The starting design was a 68-residue minibinder with three helices and a short strand, set against a redoxin domain-containing protein from Chitinophaga.

Target sequence: MRVSVLLLLICNFAVAQNVQQFLKQVHTPMVAIVWLSPECPLCRNYTKPLNELSRKYANTVTVVGVFPGHWYTQKDYTAFQKKYKVFFPLLTDRKNKLGKQLHASVTPEVCLLNKKGKVLYQGAIDNWATGLGQTKTGTATEHYLEDAITNTIAGKTIYPTVTKPVGCFIND

Starting binder sequence: QAAFASLFGDDDFQLVFPGGEPATPAQVAAFFRNYAELARDPKDREDMTEDEYYERLERLRRELAARQ

This is the structural model for those sequences.
Amino acid sequence: MRVSVLLLLICNFAVAQNVQQFLKQVHTPMVAIVWLSPECPLCRNYTKPLNELSRKYANTVTVVGVFPGHWYTQKDYTAFQKKYKVFFPLLTDRKNKLGKQLHASVTPEVCLLNKKGKVLYQGAIDNWATGLGQTKTGTATEHYLEDAITNTIAGKTIYPTVTKPVGCFIND
Amino acid sequence: QAAFASLFGDDDFQLVFPGGEPATPAQVAAFFRNYAELARDPKDREDMTEDEYYERLERLRRELAARQ
Repeated sequence: MRVSVLLLLICNFAVAQNVQQFLKQVHTPMVAIVWLSPECPLCRNYTKPLNELSRKYANTVTVVGVFPGHWYTQKDYTAFQKKYKVFFPLLTDRKNKLGKQLHASVTPEVCLLNKKGKVLYQGAIDNWATGLGQTKTGTATEHYLEDAITNTIAGKTIYPTVTKPVGCFIND
Repeated sequence: QAAFASLFGDDDFQLVFPGGEPATPAQVAAFFRNYAELARDPKDREDMTEDEYYERLERLRRELAARQ
């Protein structure tokens, strides 16, 4: 029992240090981590709005895509990047260390952090996807990630700070 | 830059990179340095189409992958 508690504390500390070291190297005041999977249809559909967001807010947020798990290869990931013309950096996370640390549940899911590692917003990118295989007719009417970014820049309250993302479950 | 390279020295965290081989820590550091310059330059955002911007990112990746 004592050994199990100590091991959990050590693991959590090591992951937190890696995230904070990453955040120190990013020049923007915010980082948006987006969990993606190459075989998730919603992830494929969201690459274009994420590309647009990454260019629009490049002075204030760095978008970083993360592929959790060990099921795919670098060739699968480079094919995804090329096919969908992804503008932002993509990382693999074979043991899902970032997803476990930040409690990500699905792909696509986004976590907006400041340079100090505070979570400003976590959940869906927007409300366009409403269920697996279900989307709004037309375009999104709520822009959760973009509003969190712009409200932070303006010094305004972020609302909502959490939403329930729709996507494919991240397998541990 | 050394902290960034240390993160990407872990086999579990790798930059997606052309050629199917893992990017070295030096390639990762060079990529993020050049990416930050390109992503933040208003001339590059305003004067480039999406296809031109992607092609510049792909050229950067290929150039760094071929560096030996």

The binder's strand and its flanking residues, Asp12 to Val16, made backbone hydrogen bonds along the target's Leu90 to Arg94. The first helix lay against target Phe22 and Leu91, and the second gathered three aromatic rings around target Pro89. The third covered target Phe87, with salt bridges to the target's Lys48 and Lys85. All structures and effects described here were computed by structure prediction, not measured.

## Design 1: E50M

E50M, in the third helix, caused a large decrease in predicted affinity. Binder Glu50 had touched target Phe87 and formed a salt bridge with Lys48, despite the like charge of target Glu52 nearby. Methionine lay against target Lys85, Val86 and Phe87 instead, the pose shifted, and binder Asp51 lost its own salt bridge to Lys85. The charge pairs probably helped position this helix. Glu50 was retained.

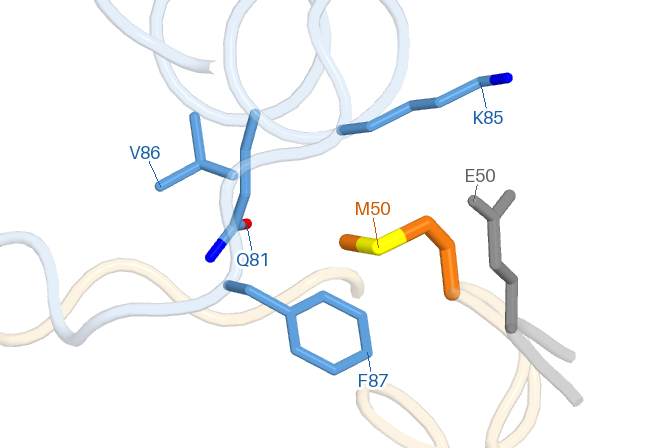
E50M near target Lys85, Val86 and Phe87, with the old binder laid onto the new pose, the old side chain gray, the new one orange and target residues blue. Here and below, any dashes link polar atoms that lie close in one sampled model; some don't hold up in repeat predictions, and the text doesn't count them.

## Design 2: L57Y

Predicted affinity increased with L57Y, further along the same helix. Leucine had contacted only target Phe87, whereas tyrosine also reached Phe88 and hydrogen-bonded to its backbone. The longer aromatic side chain appeared to suit this stretch of target loop, which offered both nonpolar surface and an accessible backbone. This design became the running best.

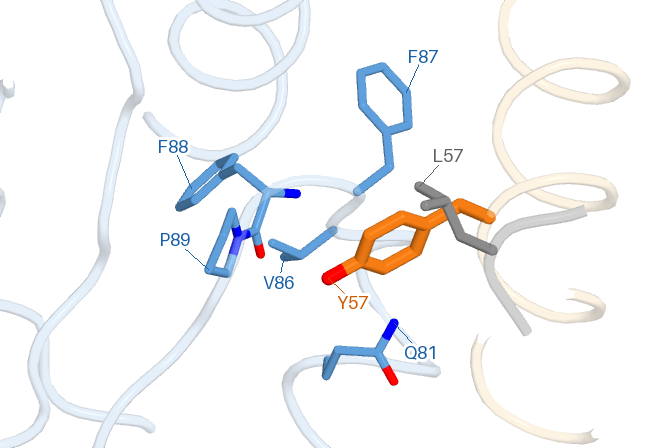
L57Y beside target Val86, Phe87, Phe88 and Pro89.

## Design 3: L7N/V16A

The pair L7N/V16A decreased predicted affinity and was dropped. In the binder's first helix, Leu7 had rested on target Phe22, but the polar asparagine only grazed Asn18. Just past the binder's strand, Ala16 kept the backbone hydrogen bond to target Leu90 and the contact with Tyr77, but lost valine's packing against Phe67 and Leu90. Either loss of nonpolar contact could have been responsible.

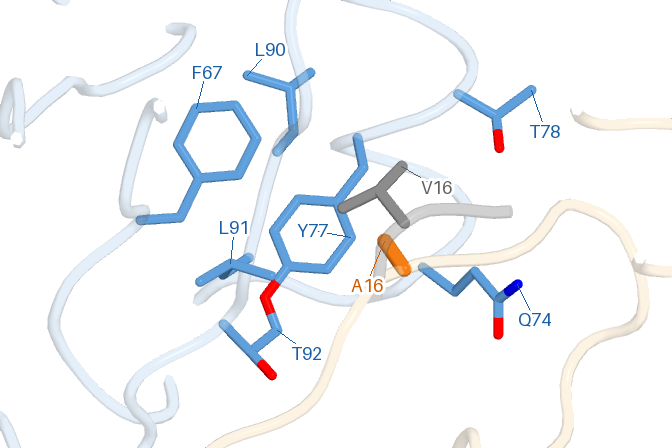
V16A among target Phe67, Tyr77 and Leu90.

## Design 4: Y54F

Y54F left predicted affinity essentially unchanged. At this third-helix position, either ring lay against target Lys85, Val86 and Phe87, suggesting that the tyrosine hydroxyl added little. The running best still carried only L57Y.

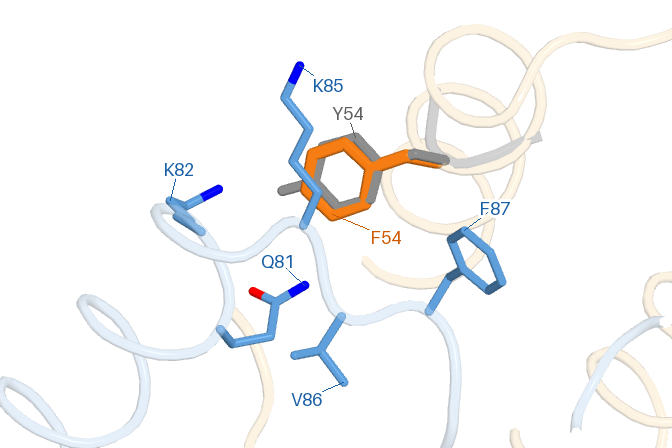
Y54F beside target Lys85, Val86 and Phe87.

## Design 5: A39Q/Y57F

With A39Q/Y57F, predicted affinity held steady, and neither mutation was kept. In the binder's second helix, Ala39 had scarcely reached target Ala58, while glutamine contacted it and hydrogen-bonded to His27 and Thr62. Binder Phe57 still touched target Phe87 and Phe88 but lacked the hydroxyl that had bonded to the backbone. Both changes may have been minor, or a gain may have offset a loss.

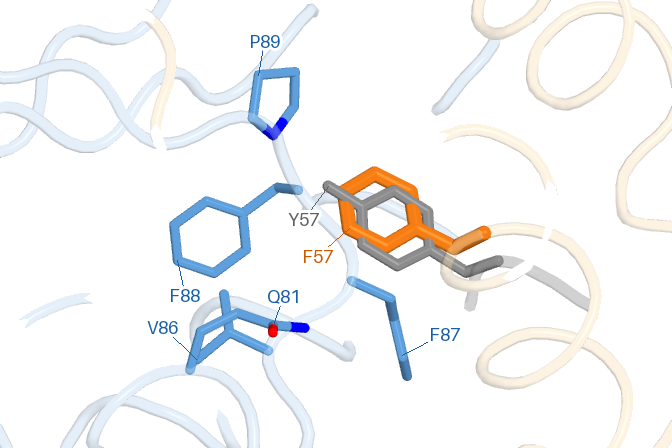
Y57F next to target Phe87 and Phe88.

## Design 6: F13L/Y57F

F13L/Y57F made no appreciable difference to predicted affinity. On the binder's strand, Leu13 kept the contact with target Asp93 and exchanged Lys97 for Leu91. Binder Phe57 again met target Phe87 and Phe88 without the hydrogen bond. This hinted that the ring mattered more than its hydroxyl, although Y57F was not tested alone. The running best stood.

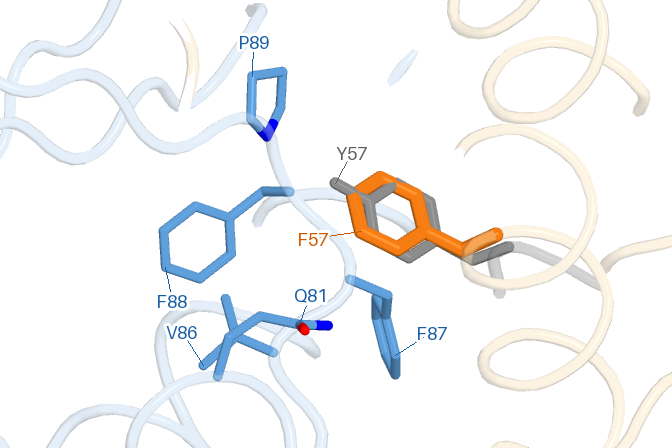
Y57F with target Val86, Phe87, Phe88 and Pro89.

## Design 7: A3T/R40M

Predicted affinity stayed about level after A3T/R40M, and the pair was set aside. Binder Thr3, in the first helix, touched target Gln25 but no longer Gln21. In the second helix, Arg40 had hydrogen-bonded to target His27, whereas methionine leaned on Asn59. Neither of the old contacts seemed essential.

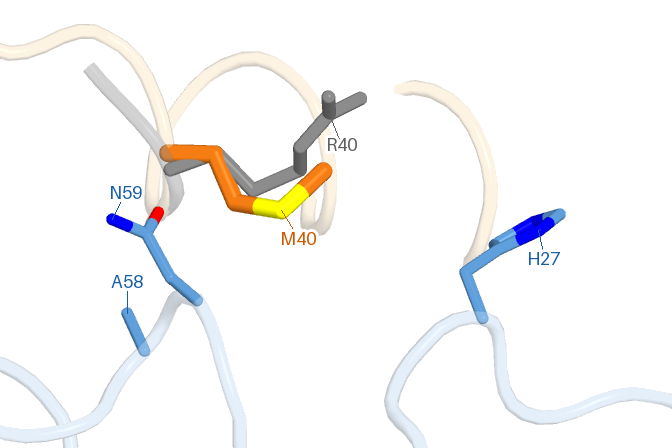
R40M near target His27, Ala58 and Asn59.

## Design 8: P42A/Y53V

P42A/Y53V increased predicted affinity. Binder Pro42, late in the second helix, had made no stable target contact, but alanine nestled against target Arg55 and hydrogen-bonded to it through the backbone. Nearby, binder Arg40 and Lys43 gained contacts with target Asn59 and Lys56, respectively. In the third helix, the smaller Val53 preserved tyrosine's contacts with target Arg55 and Phe87.

Removing proline's backbone constraint may have let the second helix settle against the target, but the two mutations' contributions could not be separated. Both joined L57Y in the running best.

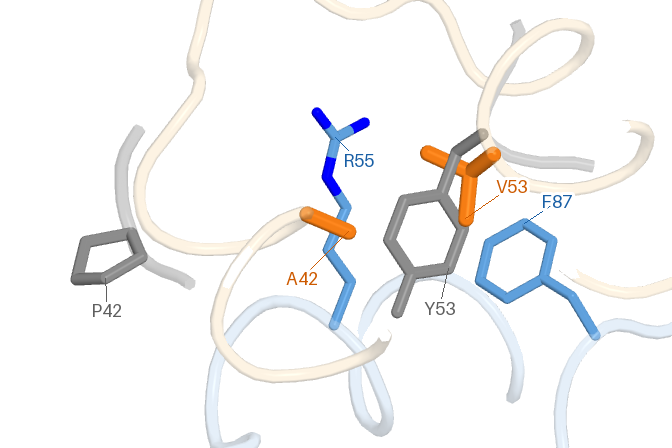
P42A and Y53V with target Arg55 and Phe87.

## Design 9: K43A/Y54F

K43A/Y54F roughly matched the new running best in predicted affinity and was not adopted. Binder Lys43 had lain across target Lys56, Ala58 and Asn59, while alanine merely brushed Arg55 and Ala58. Binder Phe54 kept target Lys85 and Val86 and added Phe87. The lysine's contacts were apparently dispensable, unless Phe54 compensated for them.

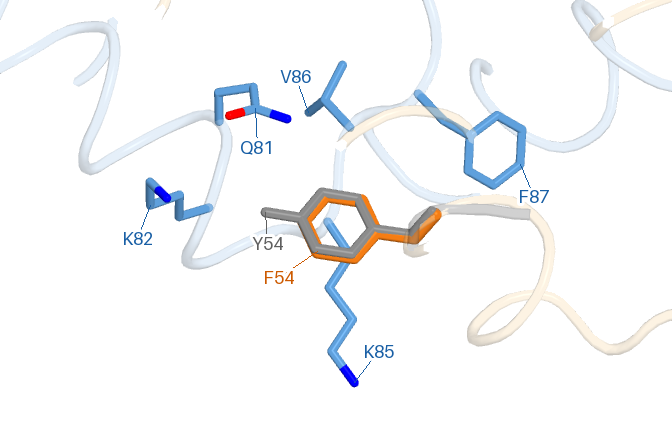
Y54F alongside target Lys85, Val86 and Phe87.

## Design 10: F31W

A decrease in predicted affinity followed F31W in the second helix. Both rings contacted target Pro89. Elsewhere, binder Tyr35 gained a hydrogen bond to the backbone of target Phe87, and binder Tyr57 lost touch with target Val86. These contacts did not clearly explain the result, though the bulkier ring may have disturbed the fit. Phe31 stayed.

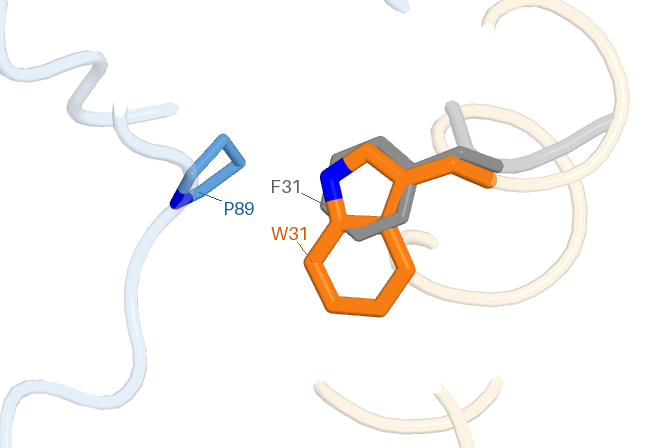
F31W against target Pro89.

## Design 11: V16A/R61K

Predicted affinity decreased with V16A/R61K, so both were discarded. Binder Lys61, in the third helix, preserved arginine's hydrogen bond to target Gln81. Binder Ala16 kept its backbone bond but gave up all of valine's packing against target Phe67, Tyr77, Leu90 and Leu91. Since both designs containing V16A fared worse, leaving this hydrophobic patch underfilled was the likeliest cause, though neither isolated it.

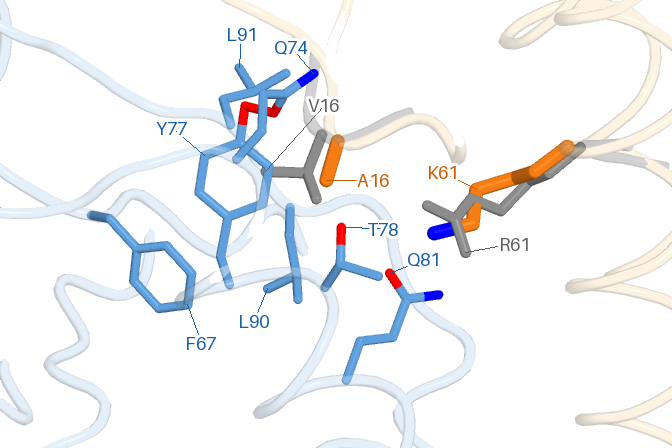
V16A and R61K with target Phe67, Tyr77, Gln81, Leu90 and Leu91.

## Design 12: R61Q

R61Q had little effect on predicted affinity. Glutamine hydrogen-bonded to target Gln81 as arginine had, although binder Glu58 lost its bond to that residue. With a neutral amide as partner, a positive charge seemed unnecessary. The running best kept Arg61.

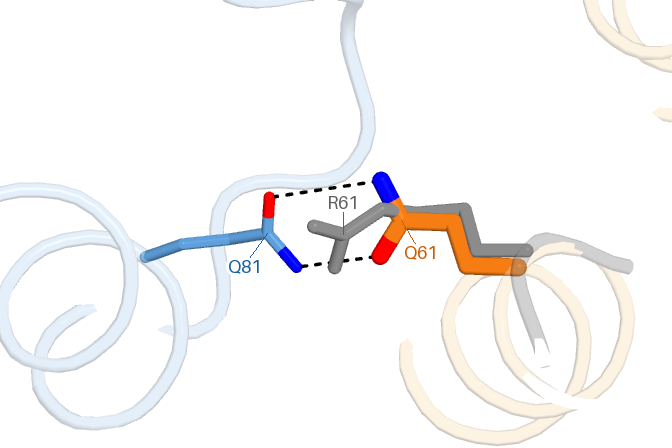
R61Q beside target Gln81.

## Design 13: A42P/Y57L

A42P/Y57L, which restored two starting residues, sharply decreased predicted affinity. Binder Pro42 lost the hydrogen bond and packing with target Arg55, and its neighbor Lys43 came away from target Lys56, Ala58 and Asn59. Binder Leu57 retained target Phe87 but lost Val86 and Phe88, including the backbone bond. Both reversions plausibly contributed, and Val53 alone did not sustain the earlier gains. Ala42 and Tyr57 remained in the running best.

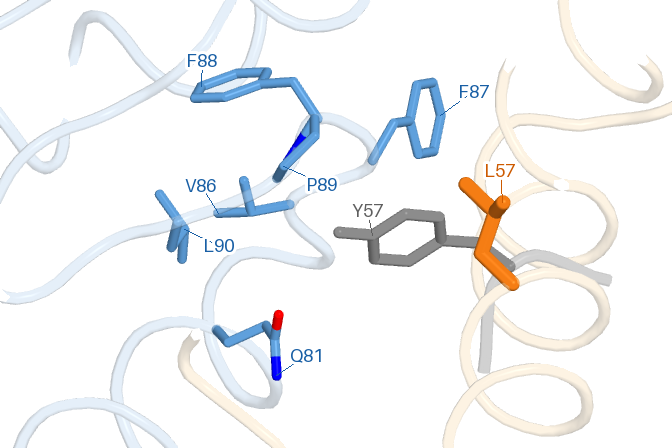
Y57L near target Val86, Phe87 and Phe88.

## Design 14: S6E/Y54F

No clear change in predicted affinity came from S6E/Y54F, and it was not carried forward. Binder position 6, in the first helix, had no lasting target contact as either serine or glutamate. Binder Phe54 maintained tyrosine's contacts with target Lys85 and Val86.

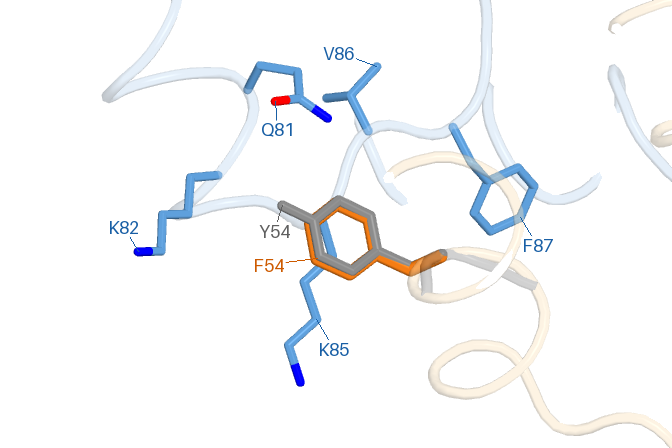
Y54F near target Lys85 and Val86.

## Design 15: R33E

Predicted affinity was much the same with R33E. Neither side chain engaged the target steadily from this second-helix position, which probably explained why reversing the charge was tolerated. The running best was unchanged.

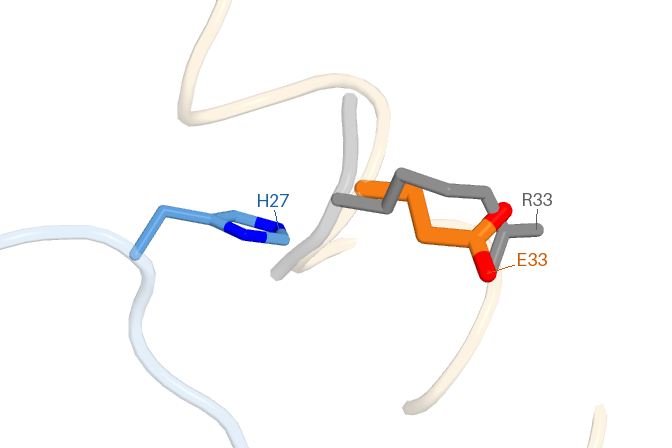
R33E with target His27.

## Design 16: Y54F

Y54F, now tested singly in the binder carrying Ala42 and Val53, again left predicted affinity about where it was. The ring still rested on target Lys85 and Val86, consistent with an expendable hydroxyl. Tyr54 was retained.

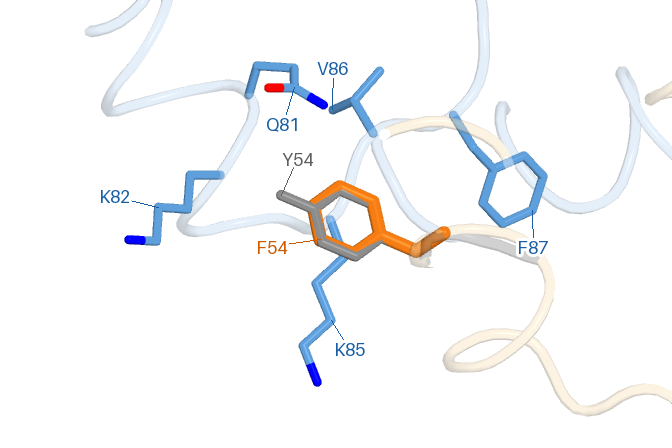
Y54F among target Gln81, Lys82, Lys85, Val86 and Phe87.

## Design 17: R33E/Y54F

The combination R33E/Y54F was also neutral for predicted affinity. Binder Glu33 made only a glancing contact with target His27, and Phe54 stayed on target Lys85 and Val86. Two individually tolerated mutations offered no evident advantage together, and neither was kept.

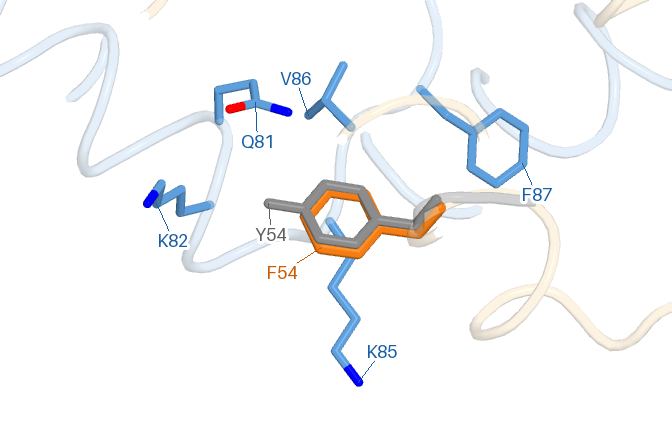
Y54F next to target Lys85, Val86 and Phe87.

## Design 18: L7F/M48L

L7F/M48L gave about the same predicted affinity as the running best and did not replace it. Binder Leu7 had no persistent contact in this background, whereas phenylalanine reached target Phe22 and Leu91, so the added packing brought no evident benefit. In the loop before the third helix, binder Leu48 kept methionine's hydrogen bond to target Arg55, presumably because it came from the backbone.

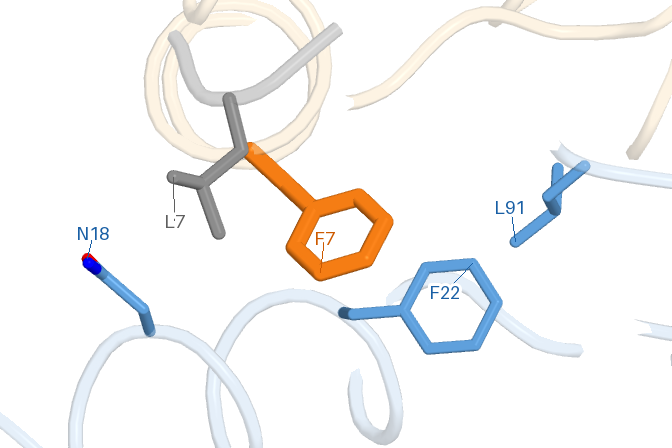
L7F near target Asn18, Phe22 and Leu91.

## The resulting binder and the target's preferences

The best design overall was Design 8, carrying P42A/Y53V/L57Y, with a large increase in predicted affinity over the start and a confidently modelled interface.

Final binder sequence: QAAFASLFGDDDFQLVFPGGEPATPAQVAAFFRNYAELARDAKDREDMTEDEVYERYERLRRELAARQ

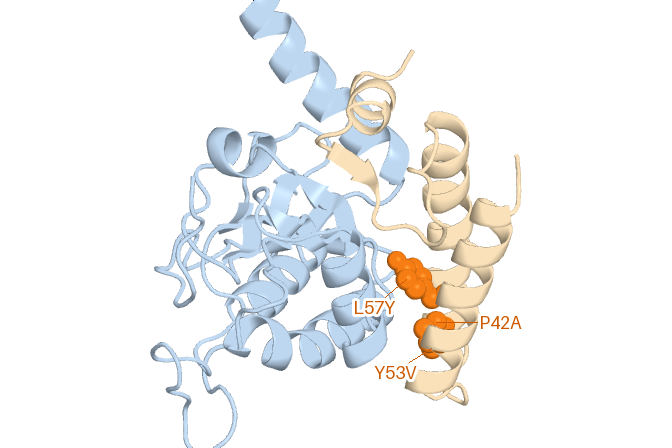
The final complex, with the target pale blue, the binder pale orange and the side chains changed by P42A/Y53V/L57Y as orange spheres.

The predictions favored a binder whose strand paired with the target backbone from Leu90 to Arg94, with binder Val16 filling the patch by target Phe67 and Tyr77. In the third helix, they favored Glu50 opposite target Lys48 and an aromatic residue at position 57 spanning target Phe87 and Phe88, with tyrosine best supported. Near target Arg55 they preferred binder Ala42 together with Val53, and on target Pro89 they preferred phenylalanine to tryptophan at binder position 31.

The clearest changes to avoid were methionine at binder position 50 and tryptophan at 31. Paired mutations also argued against alanine at 16 and a return to Pro42 and Leu57. Binder position 54 accepted tyrosine or phenylalanine, position 61 accepted a neutral hydrogen-bonding residue, and position 33 accepted either charge. Designs that added contacts from binder positions 7 or 39 brought no predicted gain.